Student: A bacterial ferredoxin offers a patch of strands and a loop where greasy side chains lie among charged ones. How does a nanobody cover the first kind without stranding the second? Here are the sequences.

Target: MPYLKFLKAGVTVHFDTSIRLLELDEHVTFGCRAGNCGACTIRVVEGHQHLSATTPREKRLFTLTGETDPSVRLACQCKAYGDVVLHEIN

Starting nanobody: QVQLAESGGGLVQPGGSLRLSCSASGGIDNIYYDGWYRQAPGKQRELVASIILIEGIETNYADSVKGRFTISRDNVEKRVYLEMNNLKPEDTAVYYCNAIDRNNDYWGQGTQVTVSS

The predicted pose of the binder on its target:
């Protein structure tokens, strides 16, 4: 089964085929849930290829905040299709 | 402030071997992730090997290095190693170690590995 590993919380979540990271609010802090704030910011340590593409909302926010690290994502905008290791920045 | 330091890089012929070492100033406890990354000129930094220490121990390798490279951790010396065998010119890069504890992401300054005739 594919997994998500949360390095700050120290937990592993297993899922069958895919999972939206919005479904994991017990492990990630969410604010607006619409990509308008940075409350759900994560760094994708491994498995970038297993995440849905960066959304226009993420690109807009990252431009406004000056975020240039390509491994940084908003969890509320992510769907995982395979193994991912992430580090929560909240 | 913790800093990571890589050592063991250098110039080697194709087919040769090197062992990279990564150590931390001031000690690092409660590490959940150890990684080796590399970056060749004009390319993005890529994962080479990792140890994930969340609910057990898991190691991962890039496809390009499987069977040739081995990551390991010495908990007594608090060092992380990358043993590189059967080196190829395409392995030429600056190699960086990465360690992640609960709240912090640490990187070294890098060590050059050059594989050339």

Tutor: It must bury nonpolar surface while giving polar groups partners. The target presents Leu7, Val11, Val45 and Val85 among Lys5, Lys8, Arg43 and Glu46. Every structure and binding outcome here is computed, not measured. Numbering runs sequentially along each chain, without an antibody scheme.

Student: In the binder, Tyr32 touches target Leu7, Ser50 hydrogen-bonds to Glu46, Ile52 lies against Lys5 and Val85, and Asp101 grazes His87. Which way would Y32R+S50G+I52R+D101L move predicted binding?

Tutor: Sharply downward, with no reliable pose. Arginine beside target Lys5 may be repelled, and glycine cannot replace the serine hydroxyl, but no single mutation can be blamed.

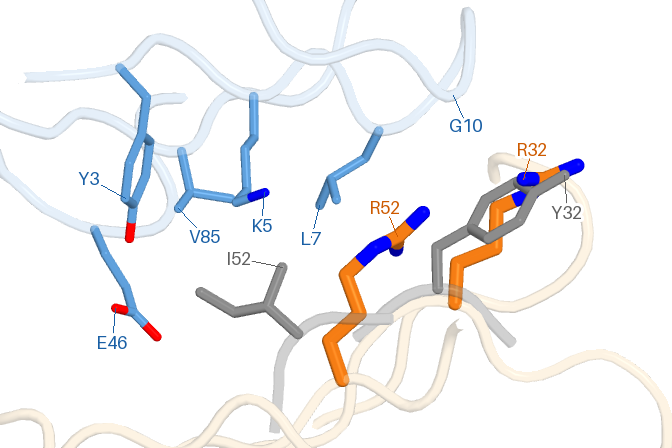
I52R and Y32R overlaid on the earlier pose near target Lys5, Leu7 and Val85, with old side chains gray, new ones orange and target residues blue. Dashes in these pictures mark polar contacts in a single prediction; the discussion ignores those that don't recur across predictions.

Student: Binder Ile100, in CDR3, nestles against target Leu7, Val45 and His87. Is I100L predicted to be affinity-enhancing, affinity-reducing or neutral?

Tutor: Strongly affinity-reducing; the complex no longer settles convincingly. Leucine is equally greasy but branches farther from the backbone, so shape probably matters here.

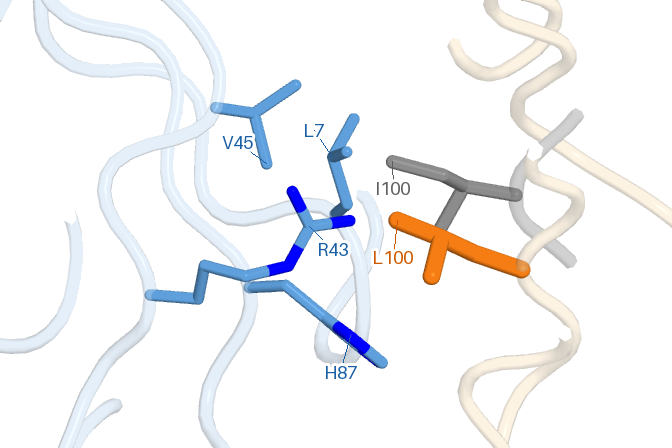
I100L beside target Leu7, Val45 and His87.

Student: Binder Ile52 contacts target Lys5 and Val85, and Asp105 forms a salt bridge with Arg43. Does I52W+D105Q gain or lose predicted affinity?

Tutor: It loses heavily, and its placement is uncertain. Tryptophan may be too bulky, though the glutamine could also contribute.

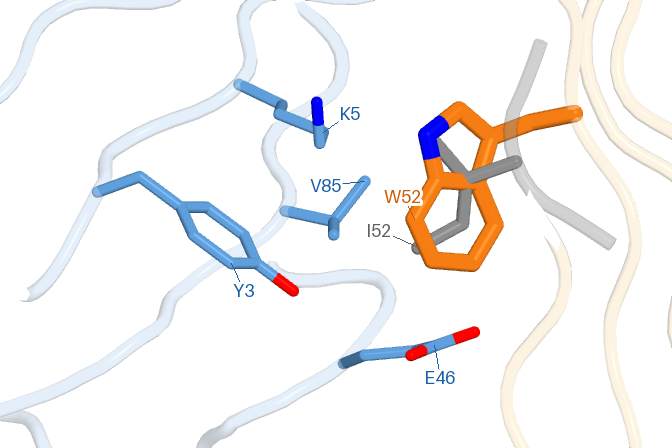
I52W near target Lys5, Glu46 and Val85.

Student: Binder Asn103 only brushes target Lys8 and His87. Where would N103Y send modelled binding?

Tutor: Far downward, leaving no trustworthy pose. Such light contacts don't explain it; perhaps the ring disturbs CDR3.

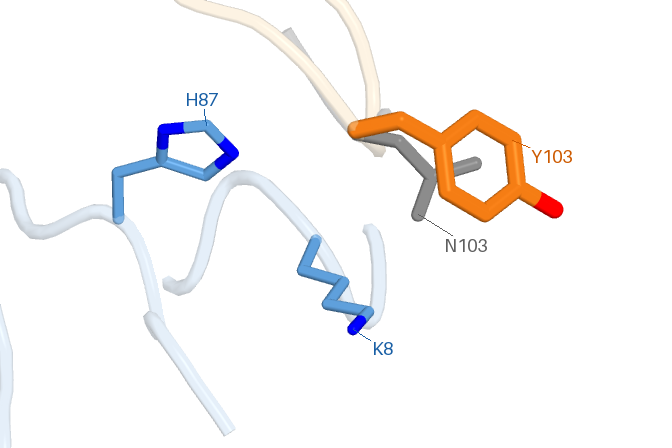
N103Y overlaid on the earlier pose by target Lys8 and His87.

Student: Binder Tyr33 covers target Leu7, Val45 and Glu46, hydrogen-bonding to the last. Glu55 touches Val11, Asp101 grazes His87 and Asp105 pairs with Arg43. How would you classify Y33Q+E55L+D101S+D105N?

Tutor: As strongly affinity-reducing in the prediction, without a dependable pose. Losing the tyrosine's broad ring is one plausible cause among several.

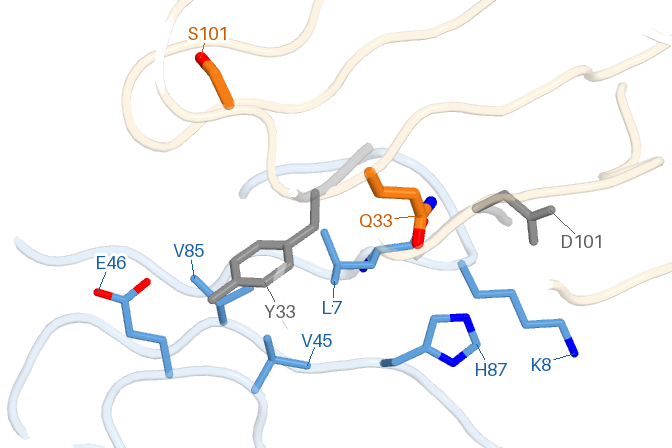
Y33Q and D101S near target Leu7, Val45, Glu46 and His87.

Student: Take D105N alone, at the binder's salt bridge to target Arg43. Is predicted affinity gained or lost?

Tutor: Gained, and this becomes the working design. Asn105 just skims Arg43 and His87, while binder Glu55 picks up a hydrogen bond to the Thr12 backbone. The bridge may have repaid little of the cost of taking water off its charges. This also points to the other mutations in the previous design.

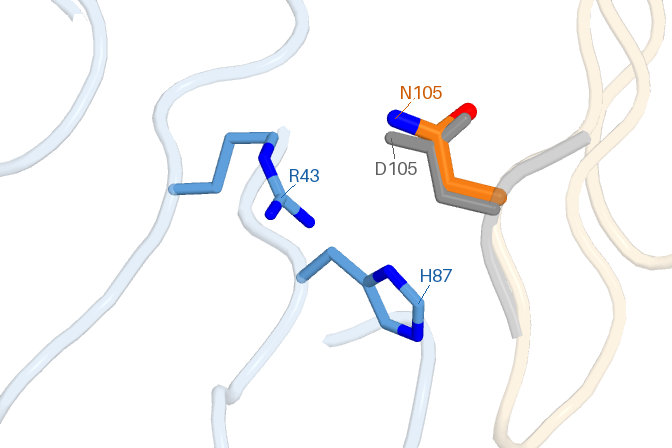
D105N beside target Arg43 and His87.

Student: Binder Tyr32 rests on target Leu7, and Asn105 now skims Arg43 and His87. In what direction would Y32Q+N105H move computed binding?

Tutor: Steeply downward, with no clear docking. Glutamine may cover Leu7 poorly, or histidine may crowd Arg43; the pair doesn't say which.

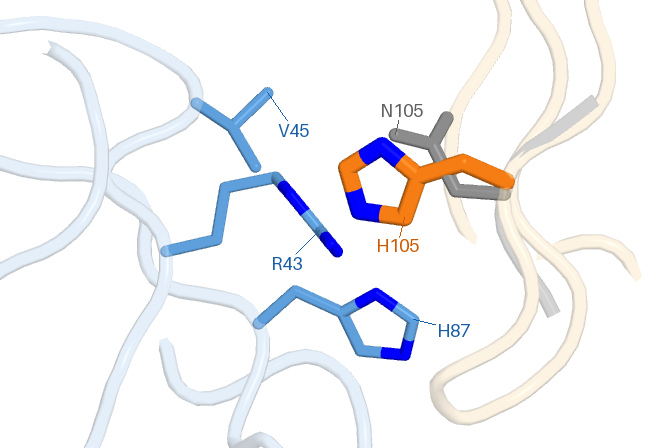
N105H overlaid on the earlier pose near target Arg43, Val45 and His87.

Student: Binder Glu55, in CDR2, touches target Val11 and bonds to the Thr12 backbone. What is the predicted class of E55S?

Tutor: Severely affinity-reducing, and no firm pose emerges. Serine probably lacks the reach or the charge needed along this strand.

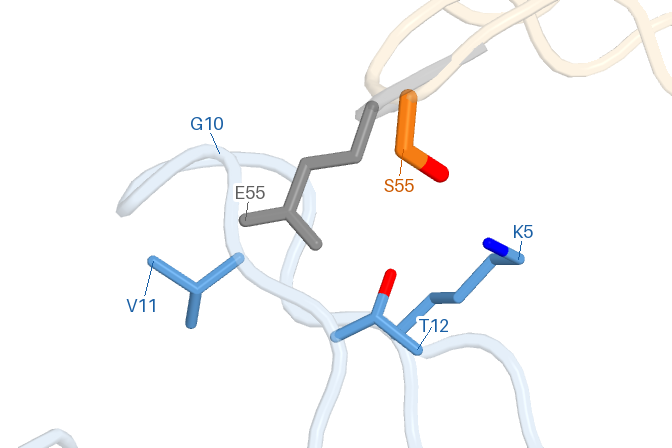
E55S overlaid on the earlier pose by target Lys5, Val11 and Thr12.

Student: Binder Tyr32 meets target Leu7. Ile54 lies on Leu7, Gly10 and Val11, with its backbone bonded to Lys5. Does Y32V+I54V lose or gain modelled affinity?

Tutor: It gains, and both mutations join the working design. The valines keep the same contacts. Compact nonpolar groups may seat more easily around Leu7, but neither earns the credit separately.

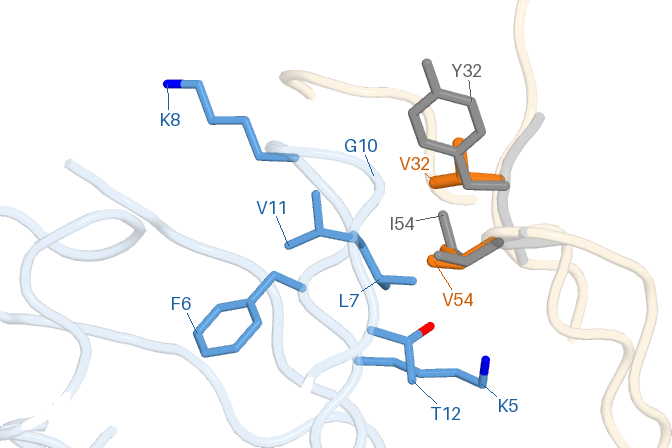
I54V and Y32V around target Lys5, Leu7, Gly10 and Val11.

Student: Binder Glu55 still touches target Val11 and now bonds to both the backbone and side chain of Thr12. Which way does E55D shift predicted binding?

Tutor: It stays about level, so the working design keeps glutamate. Aspartate gives up Val11 but preserves the bonding to Thr12. Given the serine result, the carboxylate seems more important than the length.

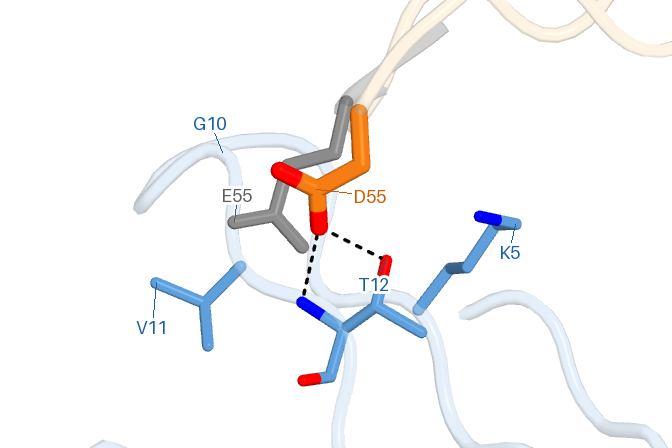
E55D beside target Val11 and Thr12.

Student: Binder Tyr33 and Ile100 share target Leu7 and Val45, also reaching Glu46 and His87 respectively. Arg102 lies along Lys8, its backbone bonded to His87, and Asn105 skims Arg43. Classify Y33L+I100L+R102K+N105G.

Tutor: Strongly affinity-reducing, by prediction, with no credible pose. I100L was damaging alone and might suffice, and leucine at 33 cannot hydrogen-bond to Glu46.

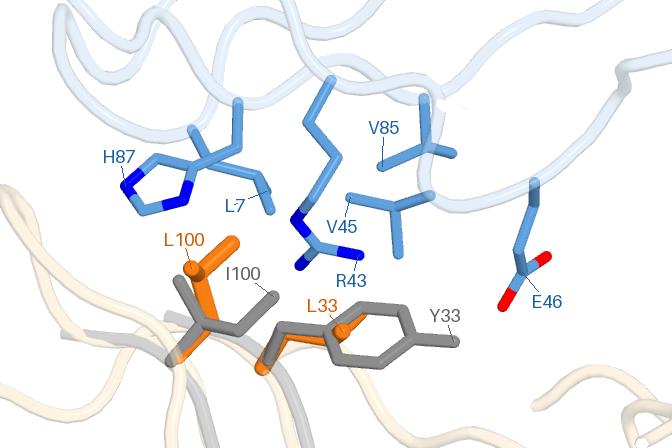
Y33L and I100L overlaid on the earlier pose near target Leu7, Val45, Glu46 and His87.

Student: Binder Ile52 leans on target Lys5, and Asn104 grazes His87. Is I52P+N104D expected to gain or lose affinity?

Tutor: It loses. Both positions keep those contacts, but their surroundings shift. Binder Val54 drops its backbone bond to Lys5 and its contact with Val11. Glu55 trades its bond to the Thr12 side chain for backbone bonds to Lys5 and Gly10, and Tyr33 reaches Val85. Proline plausibly reshapes CDR2, although it isn't tested alone.

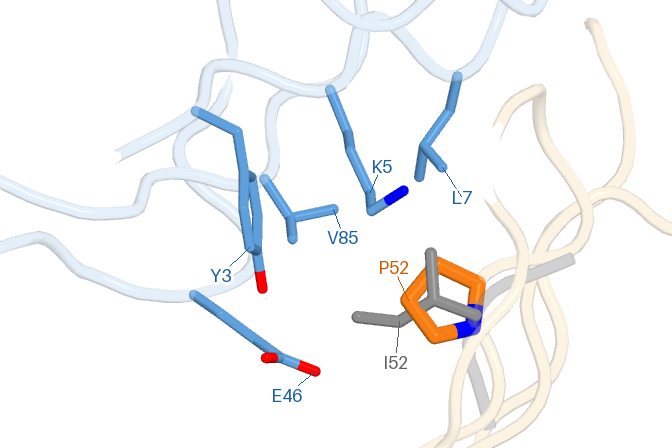
I52P near target Tyr3, Lys5 and Val85.

Student: Binder Ser50 hydrogen-bonds to target Glu46, and Asn104 sits lightly by His87. Where does S50T+N104L take computed binding?

Tutor: A long way down, with the pose unresolved. Threonine retains a hydroxyl, so its extra methyl may crowd the site, or the leucine may be responsible.

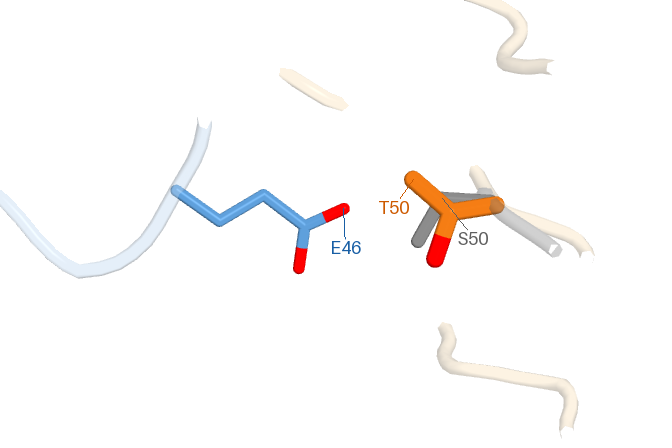
S50T overlaid on the earlier pose beside target Glu46.

Student: Binder Asn30 has no lasting contact, Val32 touches target Leu7, Tyr33 spans Leu7, Val45 and Glu46, and Arg102 meets Lys8 and His87. Is N30G+V32L+Y33R+R102K predicted to be enhancing, reducing or neutral?

Tutor: Strongly reducing. Gly30 stays clear, Leu32 and Lys102 keep the old contacts, and Arg33 reaches Leu7 and Val45 while forming a salt bridge with Glu46. The contacts don't explain the drop, though a flexible chain may fill the space less well than a ring.

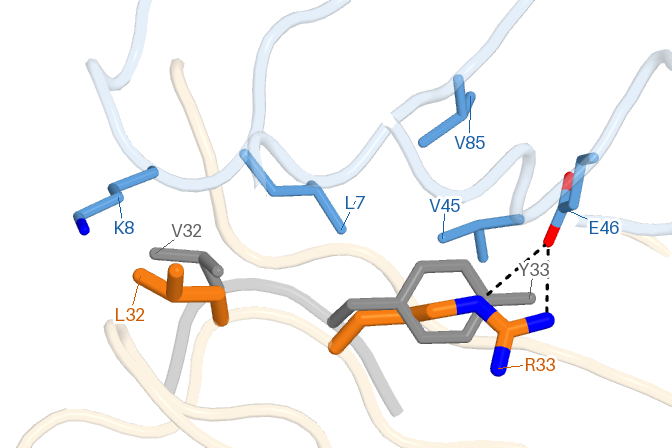
Y33R and V32L near target Leu7, Val45 and Glu46.

Student: Binder Ile52 touches target Lys5, while Glu58 both lies against Tyr3 and hydrogen-bonds to it. Does I52F+E58L gain or lose in the prediction?

Tutor: It loses a great deal of affinity. Phe52 adds contacts with Glu46 and Val85, and binder Asp101 gains a backbone bond to His87, but Leu58 touches Tyr3 without bonding. That missing bond, or a ring crowding Glu46, may outweigh the additions.

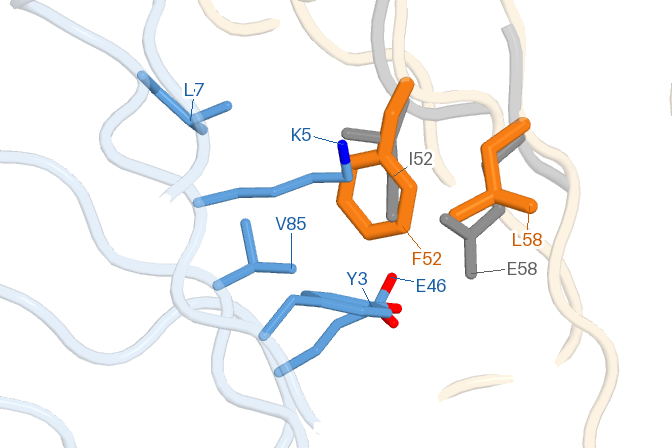
I52F and E58L near target Tyr3, Lys5, Glu46 and Val85.

Student: Binder Asn30 and Leu53 make no persistent contact. Glu55 engages target Val11 and Thr12, and Arg102 engages Lys8 and His87. In what direction would N30G+L53Y+E55D+R102K move modelled binding?

Tutor: Upward, and the whole set enters the working design. Gly30 and Tyr53 stay off the target, Asp55 holds Thr12 but not Val11, and Lys102 keeps arginine's contacts. Binder Asp101 gains a backbone bond to His87. E55D alone was neutral, so the others may help the loops settle, though none is isolated.

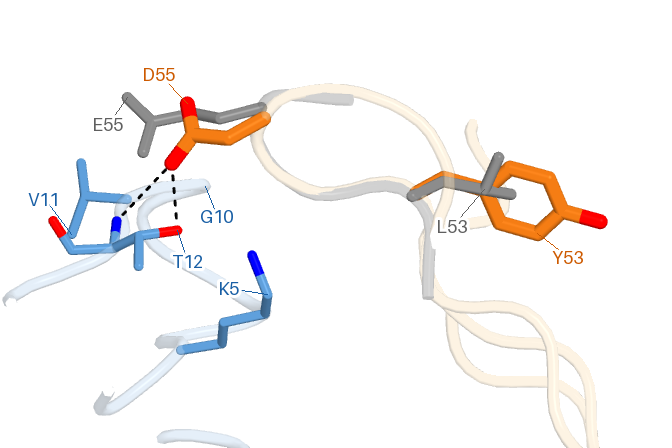
E55D and L53Y with target Lys5, Val11 and Thr12.

Student: Binder Tyr33 still spans target Leu7, Val45 and Glu46, and Asn104 grazes His87. How does the prediction class Y33K+N104H?

Tutor: Affinity-reducing. Lys33 forms a salt bridge with Glu46 and touches Val45 but leaves Leu7, while His104 only grazes His87. As with arginine, a charge pair seems a poor substitute for the ring, although both came with other mutations.

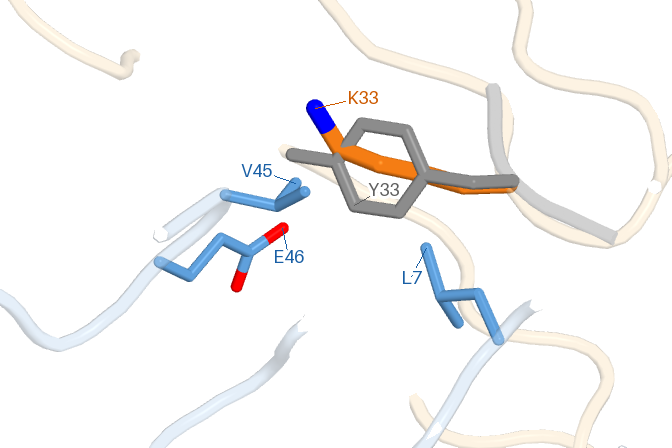
Y33K beside target Leu7, Val45 and Glu46.

Student: Binder Ile52 now only brushes its neighbours, including target Lys5. Val54 covers Leu7, Gly10 and Val11, Asp55 bonds to Thr12, and Asn105 skims Arg43. Is I52V+V54E+D55G+N105R a predicted gain or loss?

Tutor: A large loss. Val52 rests on Lys5, and Glu54 bonds to Thr12 and the Val11 backbone but abandons Leu7. Gly55 loses its bonds, and Arg105 brings positive charge close to Arg43. Repulsion and lost nonpolar cover could both contribute.

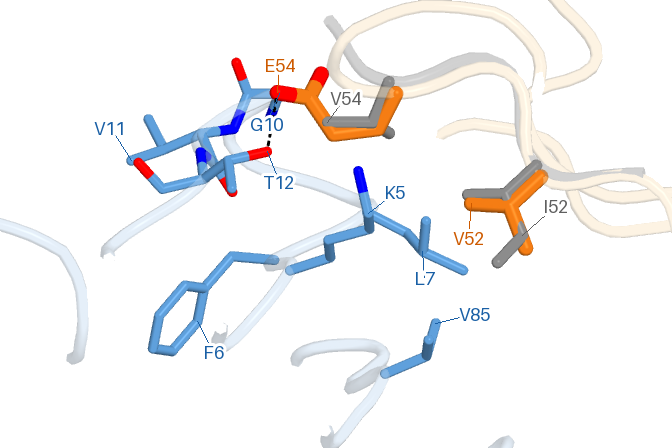
V54E and I52V near target Lys5, Leu7, Val11 and Thr12.

Student: Binder Ser50 donates its hydrogen bond to target Glu46. Which way would S50N move predicted binding?

Tutor: Far downward. Asn50 bonds instead to the backbone of Leu7 and Lys8. Binder Tyr33 loses Glu46, and Tyr37 loses its bond to the Val45 backbone. The larger amide apparently doesn't fit the original arrangement, so the binder shifts.

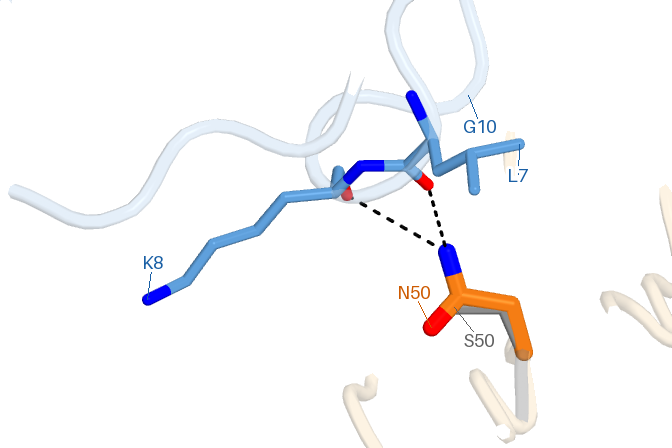
S50N near target Leu7, Lys8 and Gly10, with the old binder laid onto the new pose.

Student: Which design comes out best overall?

Tutor: The one carrying N30G+Y32V+L53Y+I54V+E55D+R102K+D105N. It is predicted to bind far better than the start, with moderate confidence in the interface.

Final nanobody: QVQLAESGGGLVQPGGSLRLSCSASGGIDGIVYDGWYRQAPGKQRELVASIIYVDGIETNYADSVKGRFTISRDNVEKRVYLEMNNLKPEDTAVYYCNAIDKNNNYWGQGTQVTVSS

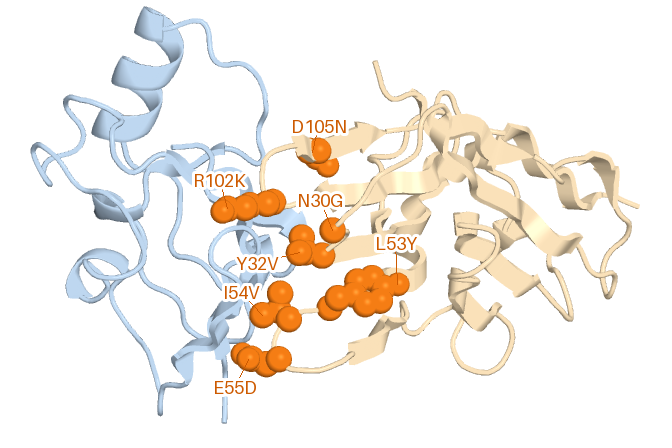
The whole final complex, with the target pale blue, the binder pale orange and side chains that differ from the start as orange spheres.

Student: What does this target want from a binder?

Tutor: The predictions favor close nonpolar cover of target Leu7 and Val45: binder Tyr33 and Ile100 over both, with compact valines at 32 and 54 against Leu7. Target Glu46 takes neutral hydrogen-bond donors from Tyr33, a small Ser50 and framework Asn60, with Leu47 alongside, while Tyr37 bonds to the Val45 backbone.

Around that centre, they favor a carboxylate at binder 55 for target Thr12, Glu58 for Tyr3, and neutral asparagine at 105 near Arg43. The binder backbone holds Lys5 from position 54 and His87 from 101 and 102, and Asn103 bonds to Lys8.

They disfavor leucine at binder 100, tyrosine at 103, serine at 55 and asparagine at 50. Less certainly, because the mutations came in groups, they argue against replacing Tyr33, putting bulk or proline at 52, and setting arginine beside target Lys5 or Arg43. An added contact or salt bridge does not by itself mean better predicted binding.